An antibody Fv against a Baekduia SCP2 sterol-binding domain-containing protein

Target sequence: MQLDFDGVCRFLEEHLGHQVFAATQDGGAEGGNTCLSVQGTLARAEGDITLVDPRPGRIEAFTVAGASTLVLLEGDFSGAVLGAMGEGLPTMVQATFRDLLVVVGALPAPAP

Starting Fv: VH: EVQLVESGGGLVQPGGSLRLSCAASGFTFSSPQISWVRQAPGKGLEWVATIQWLRGRTYYLDSVKGRFTISRDSSKNTLYLQMNSLRAEDTAVYYCAPLTFLGFGYWGQGTLVTVSS VL: DIQMTQSPSSLSASVGDRVTITCKASQNIDNLLAWYQQKPGKAPKTLIYLNQYRQTGVPSRFSGSGSGTDFTLTISSLQPEDFATYFCLQLLISPYTFGQGTKVEIK

Co-folded model of the target and the binder:
Amino acid sequence: MQLDFDGVCRFLEEHLGHQVFAATQDGGAEGGNTCLSVQGTLARAEGDITLVDPRPGRIEAFTVAGASTLVLLEGDFSGAVLGAMGEGLPTMVQATFRDLLVVVGALPAPAP
Amino acid sequence: EVQLVESGGGLVQPGGSLRLSCAASGFTFSSPQISWVRQAPGKGLEWVATIQWLRGRTYYLDSVKGRFTISRDSSKNTLYLQMNSLRAEDTAVYYCAPLTFLGFGYWGQGTLVTVSS
Amino acid sequence: DIQMTQSPSSLSASVGDRVTITCKASQNIDNLLAWYQQKPGKAPKTLIYLNQYRQTGVPSRFSGSGSGTDFTLTISSLQPEDFATYFCLQLLISPYTFGQGTKVEIK
């Protein structure tokens, strides 16, 4: 299922407080390199985010594991898909921001 | 019910060319990344090439770079691998598979390419 | 490039045996590793993703462990349907690389 920027943000908002995996991959000419990989509880980022080089559009920010911050720039967004990419694999959003692939997917809840 | 069907394999002489196709049904080709993975007879698996759906960026195993071209026709939901300057070492079953950070979750049945004099 | 060294290359075991297969990465790949099962004439099938999570429908006798560079797939009590070849895959950077495979055979 294809998503717009609001759809990506809605998926993340629906998973606040849940266990997620999040990763980024460089999609440039050399391609396929992971830039970030983290798992933990998804939350909204606290505080204002100011860019050194301002960009058009909204800025949305989320934290994973209380530390790693995903900053989503609407002005860089070019498209996303939602779904499981294998029978029995978790549902994930995969979104492209310029030459960066951003992936966030659901994980099973941790054991008590 | 995702299905991936590879075709276009066959016997070809060294230096020859083949074009492989992978037809998809279901939602798999909405995936941002789709790859070709090969397996020589009796050997292990080797990633060959990936194309990003939304931006069309491509990247390749070094040994095939310049000889193989991965592409897609979005109107037909079909992935292609154009293989030129084929060598005996390219002999393998070729699978198409969507790629994620979790790996390859769907695989076709594969198509055999044999490069032999 | 990241090399994945898998051992043993083959093993013989009986139904009910505990089987362990190891995979060593030439550099730290964090937990970006998957395990696959492949039966003759068939495409591979995912067992484990992110090193430790079973794909839905994979029996609980399969488990993944380790981190960084040293990873293990364990089959706690081998069943007749588990005689197959097993591969690990690193997903940190391209070229994405598989281990050489481990063939598990009937003793």

In the starting model, the heavy-chain loops lay across a largely hydrophobic strand surface (target F21, A23, V81, M92, L101) and reached target D99. The light chain met target G31 to T34, and both chains touched the loop from target M85 to P90. Numbering is sequential along each chain, and residues without a chain label are the target's.

All structures and effects on binding were inferred by computation, not measured. Each variant was compared with the parent sequence, the best design so far, and its mutations were dropped unless stated otherwise.

With T to R at heavy-chain position 100 and Y to V at heavy-chain position 106, binding was predicted to weaken sharply. The arginine kept M85 but lost M92, and the valine gave up the tyrosine's contacts with M85, G86 and E87. A long charged residue beside methionines and the missing ring could both have contributed.

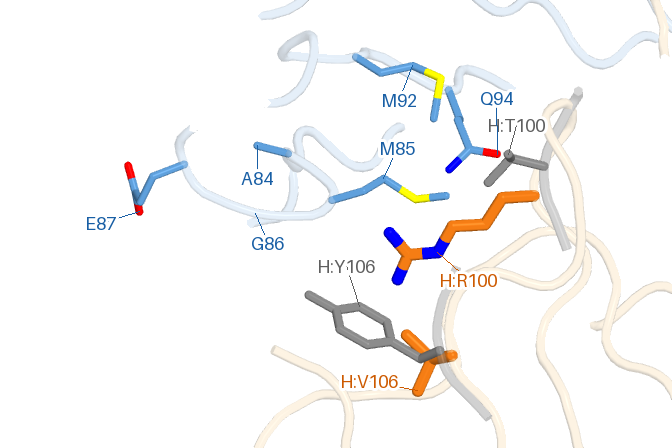
Heavy-chain T to R at 100 and Y to V at 106 near target M85, G86 and M92, with old side chains gray, new ones orange and target residues blue. In every panel, a dashed line is a polar contact in that particular model; some don't hold up in repeat predictions, and the text doesn't count them.

Y to H at heavy-chain position 106, with Y to R at light-chain position 96, left predicted affinity about as it was. The histidine retained only G86. The arginine lost the hydrogen bond to Q25 but bonded to the backbone of G31 and G32, which perhaps compensated.

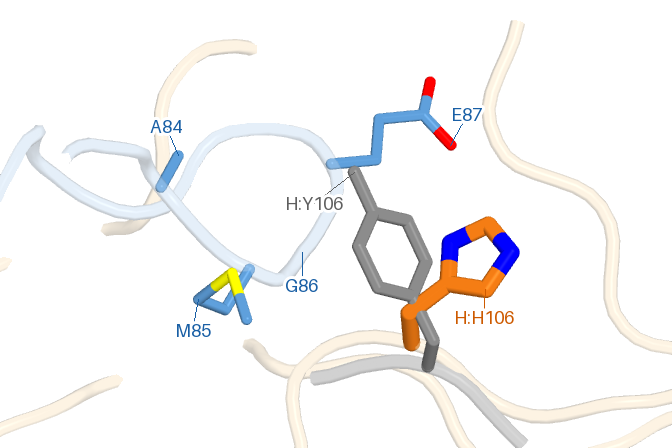
Heavy-chain Y to H at 106, beside target A84 to E87.

The variant with R to Y at heavy-chain position 57 and L to I at light-chain position 32 was predicted to bind better. The tyrosine traded a salt bridge with D99 for contact with G27, G28 and A29, where the exposed backbone could suit a flat ring. The isoleucine kept S37 and lost T34. Neither mutation was tested alone, and both entered the parent sequence.

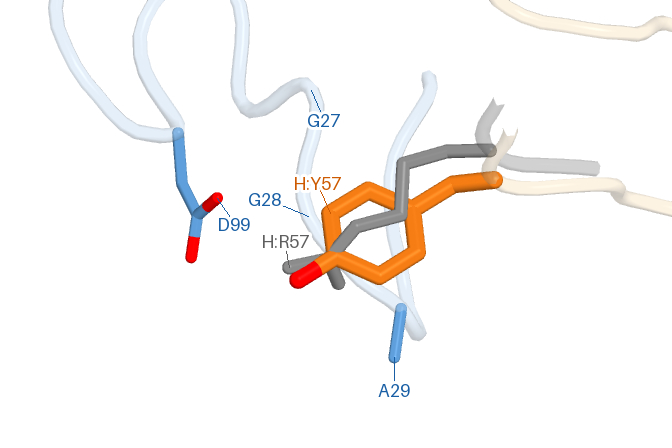
Heavy-chain R to Y at 57, with target G27, G28, A29 and D99.

Once T to D at heavy-chain position 100 and G to N at heavy-chain position 105 were introduced, the Fv became a weaker binder in the model. The aspartate still touched M85 and M92, probably poor neighbours for a charge. The asparagine reached L89, while light-chain Q55 lost its hydrogen bond to the E87 backbone.

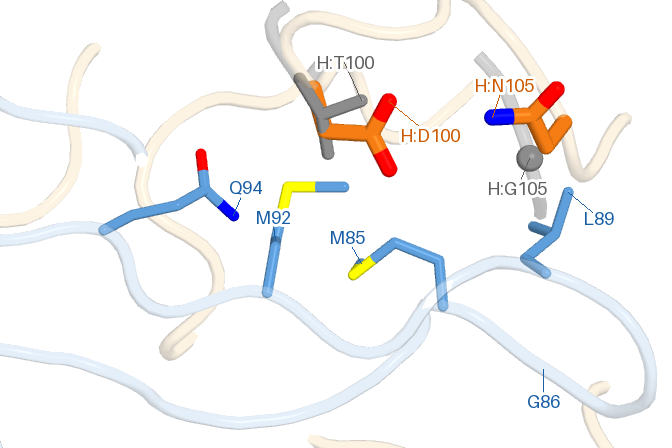
Heavy-chain T to D at 100 and G to N at 105, near target M85, L89 and M92.

Relative to the parent sequence, P to M at heavy-chain position 32 with T to W at light-chain position 56 seemed to leave modelled complex formation unaffected. The methionine left V81, Q94 and L101 for M85, while heavy-chain S31 picked up V81. The tryptophan lost threonine's side-chain hydrogen bond to G88 but kept the one between backbones.

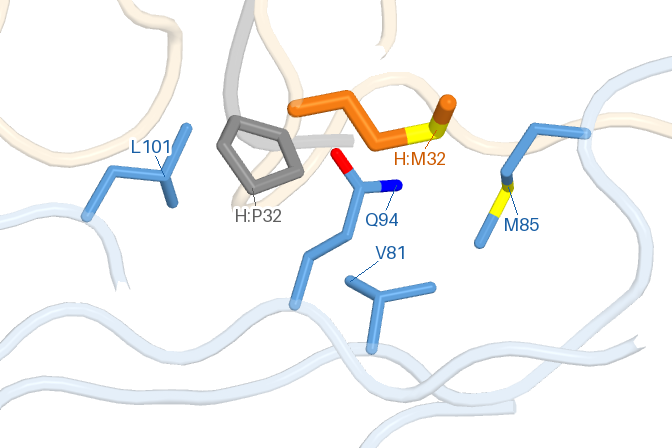
Heavy-chain P to M at 32, with target V81, M85, Q94 and L101.

Computationally, the Fv carrying L to P at heavy-chain position 102 and L to S at light-chain position 91 bound far less favorably. The leucine at 102 had spanned F21, P90 and M92, whereas proline reached only F21. Light-chain position 91 hardly met the target either way. Lost hydrophobic contact was a plausible cause, though either mutation might have disturbed its loop.

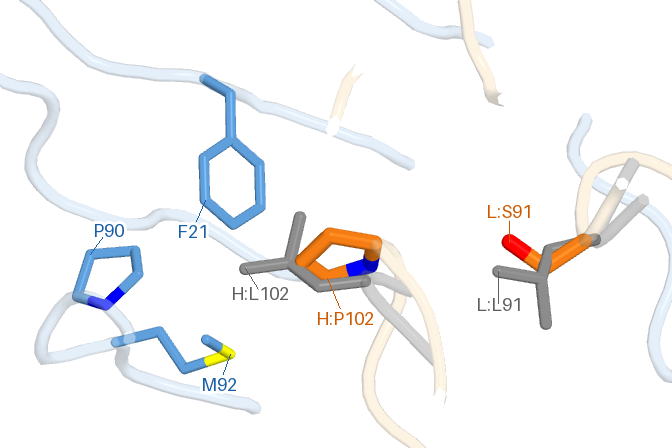
Heavy-chain L to P at 102 and light-chain L to S at 91, with target F21, P90 and M92.

With Y to F at both heavy-chain positions 57 and 59, binding was expected to stay about the same. The rings still covered G27 to A29 and G31 to G32, respectively, suggesting that the hydroxyls added little.

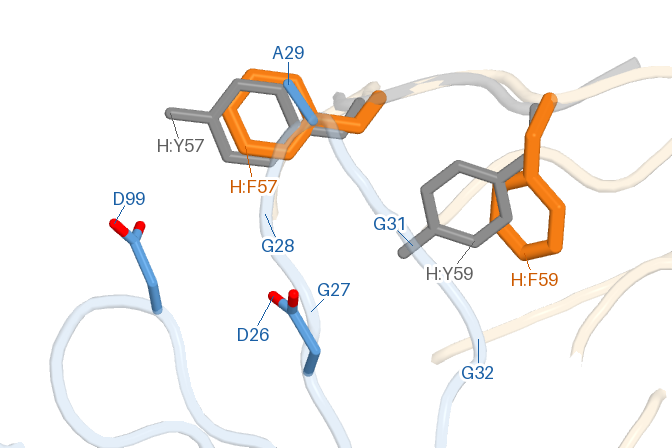
Heavy-chain Y to F at 57 and 59, along target G27 to G32.

I to T at light-chain position 32, with Q to F at light-chain position 55, weakened predicted affinity. The threonine only grazed S37. The phenylalanine stayed against E87 to L89 but could not replace glutamine's hydrogen bond to the E87 backbone, and light-chain T56 also lost its side-chain bond to G88.

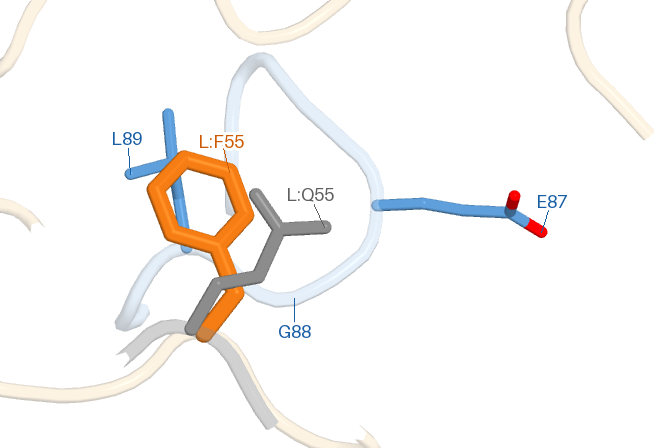
Light-chain Q to F at 55, against target E87, G88 and L89.

The variant with L to F at heavy-chain position 54 and Y to H at heavy-chain position 106 came out worse in prediction. The phenylalanine kept G79 and exchanged T96 for A80, while the histidine kept G86 and exchanged M85 for E87. This histidine had been tolerated in another background, which cast some suspicion on the phenylalanine.

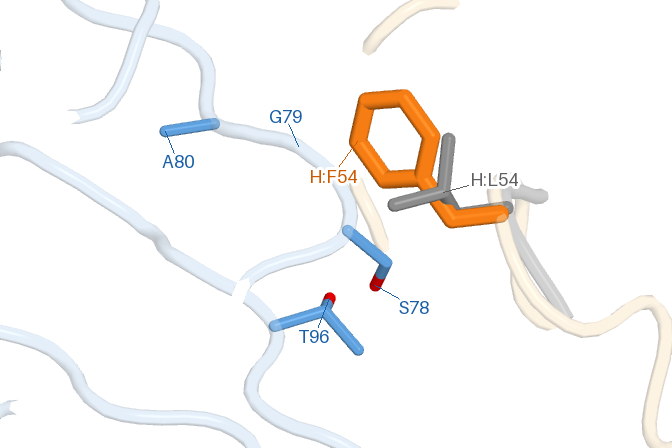
Heavy-chain L to F at 54, with target G79, A80 and T96.

Once F to Y at heavy-chain position 27 and L to E at heavy-chain position 99 were made, computed binding weakened. The tyrosine lost M85, but so had this position in variants that fared no worse than their parent. Heavy-chain position 99 only brushed Q94 before and after, so the contacts explained little.

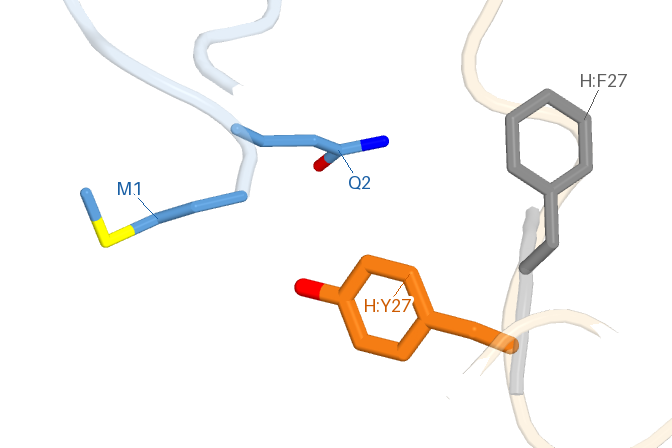
Heavy-chain F to Y at 27 near target M1 and Q2, with the old binder laid onto the new pose.

L to W at heavy-chain position 54 with Y to A at heavy-chain position 57 appeared to leave predicted complex formation unchanged. The alanine largely vacated G27 to A29, while the tryptophan left G79, kept T96 and reached G27 and L101. One ring may have stood in for the other, and bulk alone was evidently not prohibitive at heavy-chain position 54.

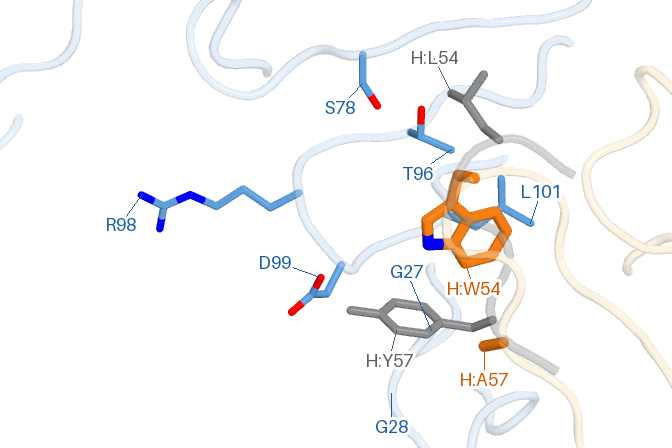
Heavy-chain L to W at 54 and Y to A at 57, near target G27, T96 and L101.

In the model, the Fv with Y to W at light-chain position 53 and L to F at light-chain position 92 bound comparably to the parent sequence. The tryptophan preserved contact with L107 and P108 and added a hydrogen bond to Q39. Light-chain position 92 bonded to T34 through its backbone, which probably made the side chain exchangeable.

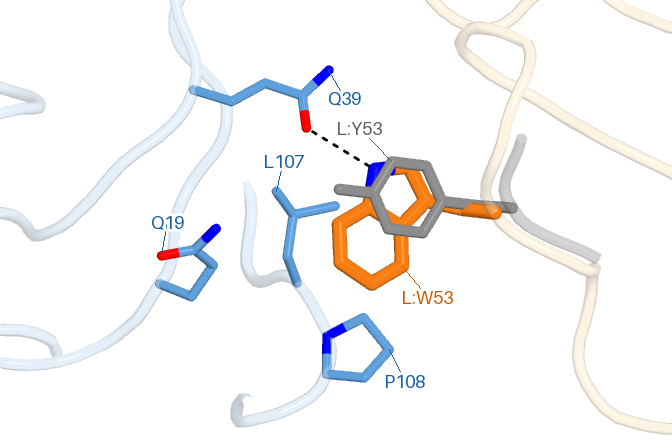
Light-chain Y to W at 53, with target Q39, L107 and P108.

With F to P at heavy-chain position 101 and, again, L to F at light-chain position 92, predicted binding held about level. The proline kept A23, gained V103 and lost F21, T34 and S37, while the light-chain bonds to T34 persisted. A new hydrogen bond from heavy-chain Y57 to D99 may have offset the losses.

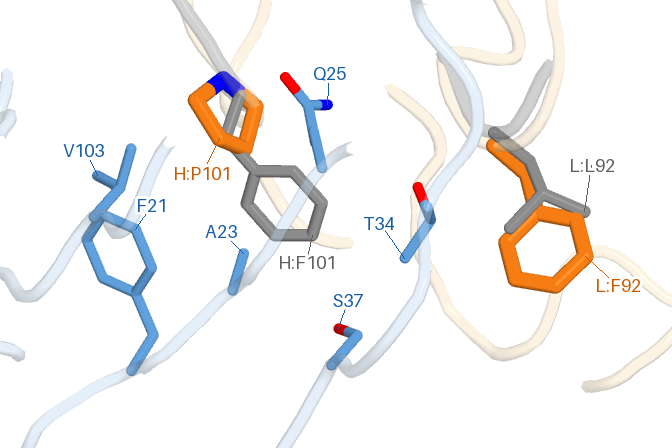
Heavy-chain F to P at 101 and light-chain L to F at 92, near target F21, A23, T34 and V103.

T to M at heavy-chain position 100, with Y to T at heavy-chain position 106, lowered predicted affinity. The methionine left M85 and M92, and the threonine lost M85 and G86. The pose shifted, bringing heavy-chain R55 close to the like-charged R98. Even an uncharged long side chain may have fitted poorly at heavy-chain position 100, although the lost ring confounded this reading.

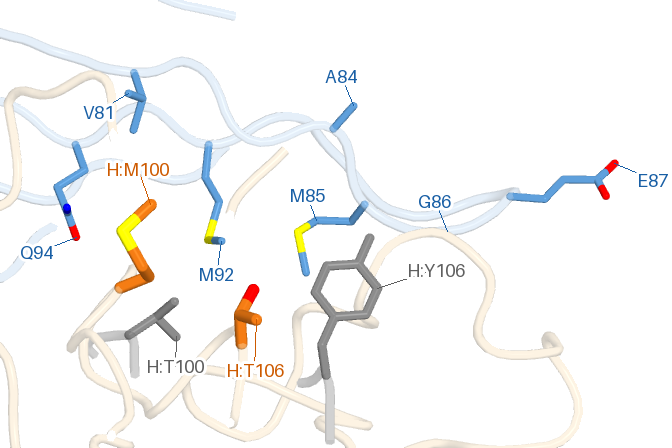
Heavy-chain T to M at 100 and Y to T at 106, near target M85, G86 and M92.

The variant with R to Y at heavy-chain position 55 and Y to W at heavy-chain position 57 was computed to be roughly equivalent. The salt bridge with D99 disappeared, but the tyrosine lay against S78, T96 and R98, and the tryptophan against G27 and D99. Aromatic contact apparently substituted for the charge pair.

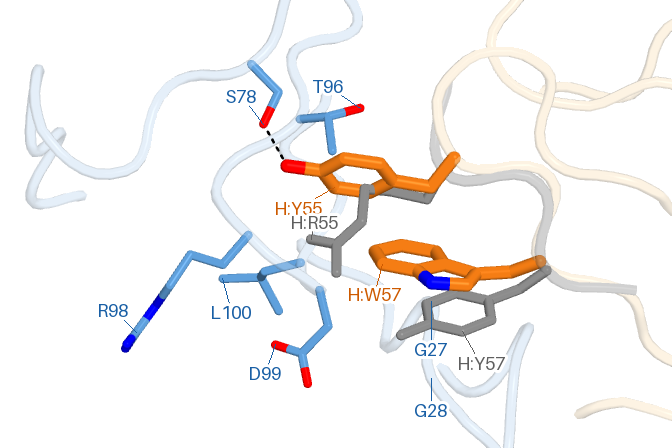
Heavy-chain R to Y at 55 and Y to W at 57, near target G27, T96, R98 and D99.

Once T to S at heavy-chain position 100 and I to N at light-chain position 93 were introduced, the Fv became a tighter binder in prediction. The serine kept M85 and M92, and heavy-chain G105 gained a backbone hydrogen bond with M85, perhaps because the smaller residue allowed a closer approach. The asparagine kept N33 and added a hydrogen bond to the T34 backbone. Either could have helped, and both were retained.

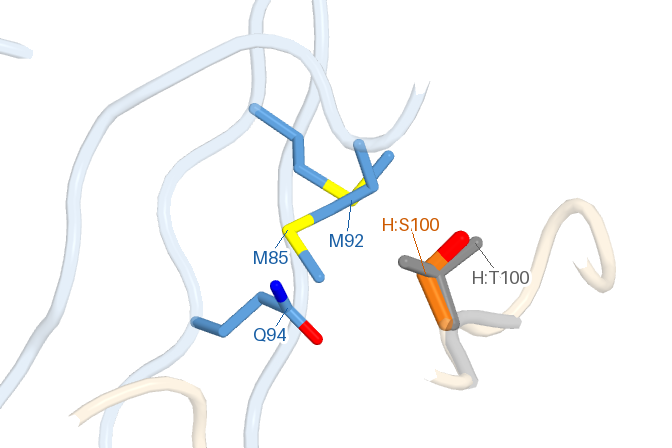
Heavy-chain T to S at 100, with target M85, M92 and Q94.

This variant, carrying heavy-chain Y57 and S100 and light-chain I32 and N93, was the best overall. It had a confidently modelled interface and was predicted to bind far better than the starting Fv.

Final Fv: VH: EVQLVESGGGLVQPGGSLRLSCAASGFTFSSPQISWVRQAPGKGLEWVATIQWLRGYTYYLDSVKGRFTISRDSSKNTLYLQMNSLRAEDTAVYYCAPLSFLGFGYWGQGTLVTVSS VL: DIQMTQSPSSLSASVGDRVTITCKASQNIDNILAWYQQKPGKAPKTLIYLNQYRQTGVPSRFSGSGSGTDFTLTISSLQPEDFATYFCLQLLNSPYTFGQGTKVEIK

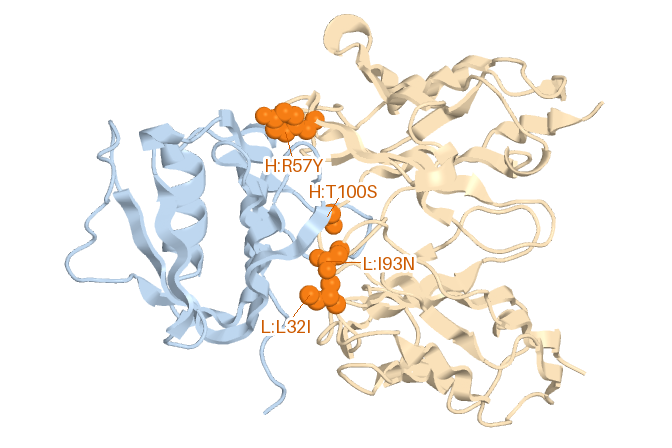
The final complex, with the target pale blue, the binder pale orange and side chains that differ from the start as orange spheres.

Because mutations came in pairs, preferences at single positions remained inferences. The predictions favored a small, uncharged residue at heavy-chain position 100 against M85 and M92, leucine at heavy-chain 102 across F21, P90 and M92, and a ring at heavy-chain 106 beside G86. They also favored an aromatic residue near G27, supplied from heavy-chain 57 or 54, while salt bridges to D99 appeared replaceable. On the light chain, they favored side chains able to hydrogen-bond to the target backbone, with Q55 at E87 and N93 at T34. The changes to avoid, as predicted, were long or charged residues at heavy-chain 100, small nonaromatic ones at heavy-chain 106, proline at heavy-chain 102 and loss of the polar side chain at light-chain 55.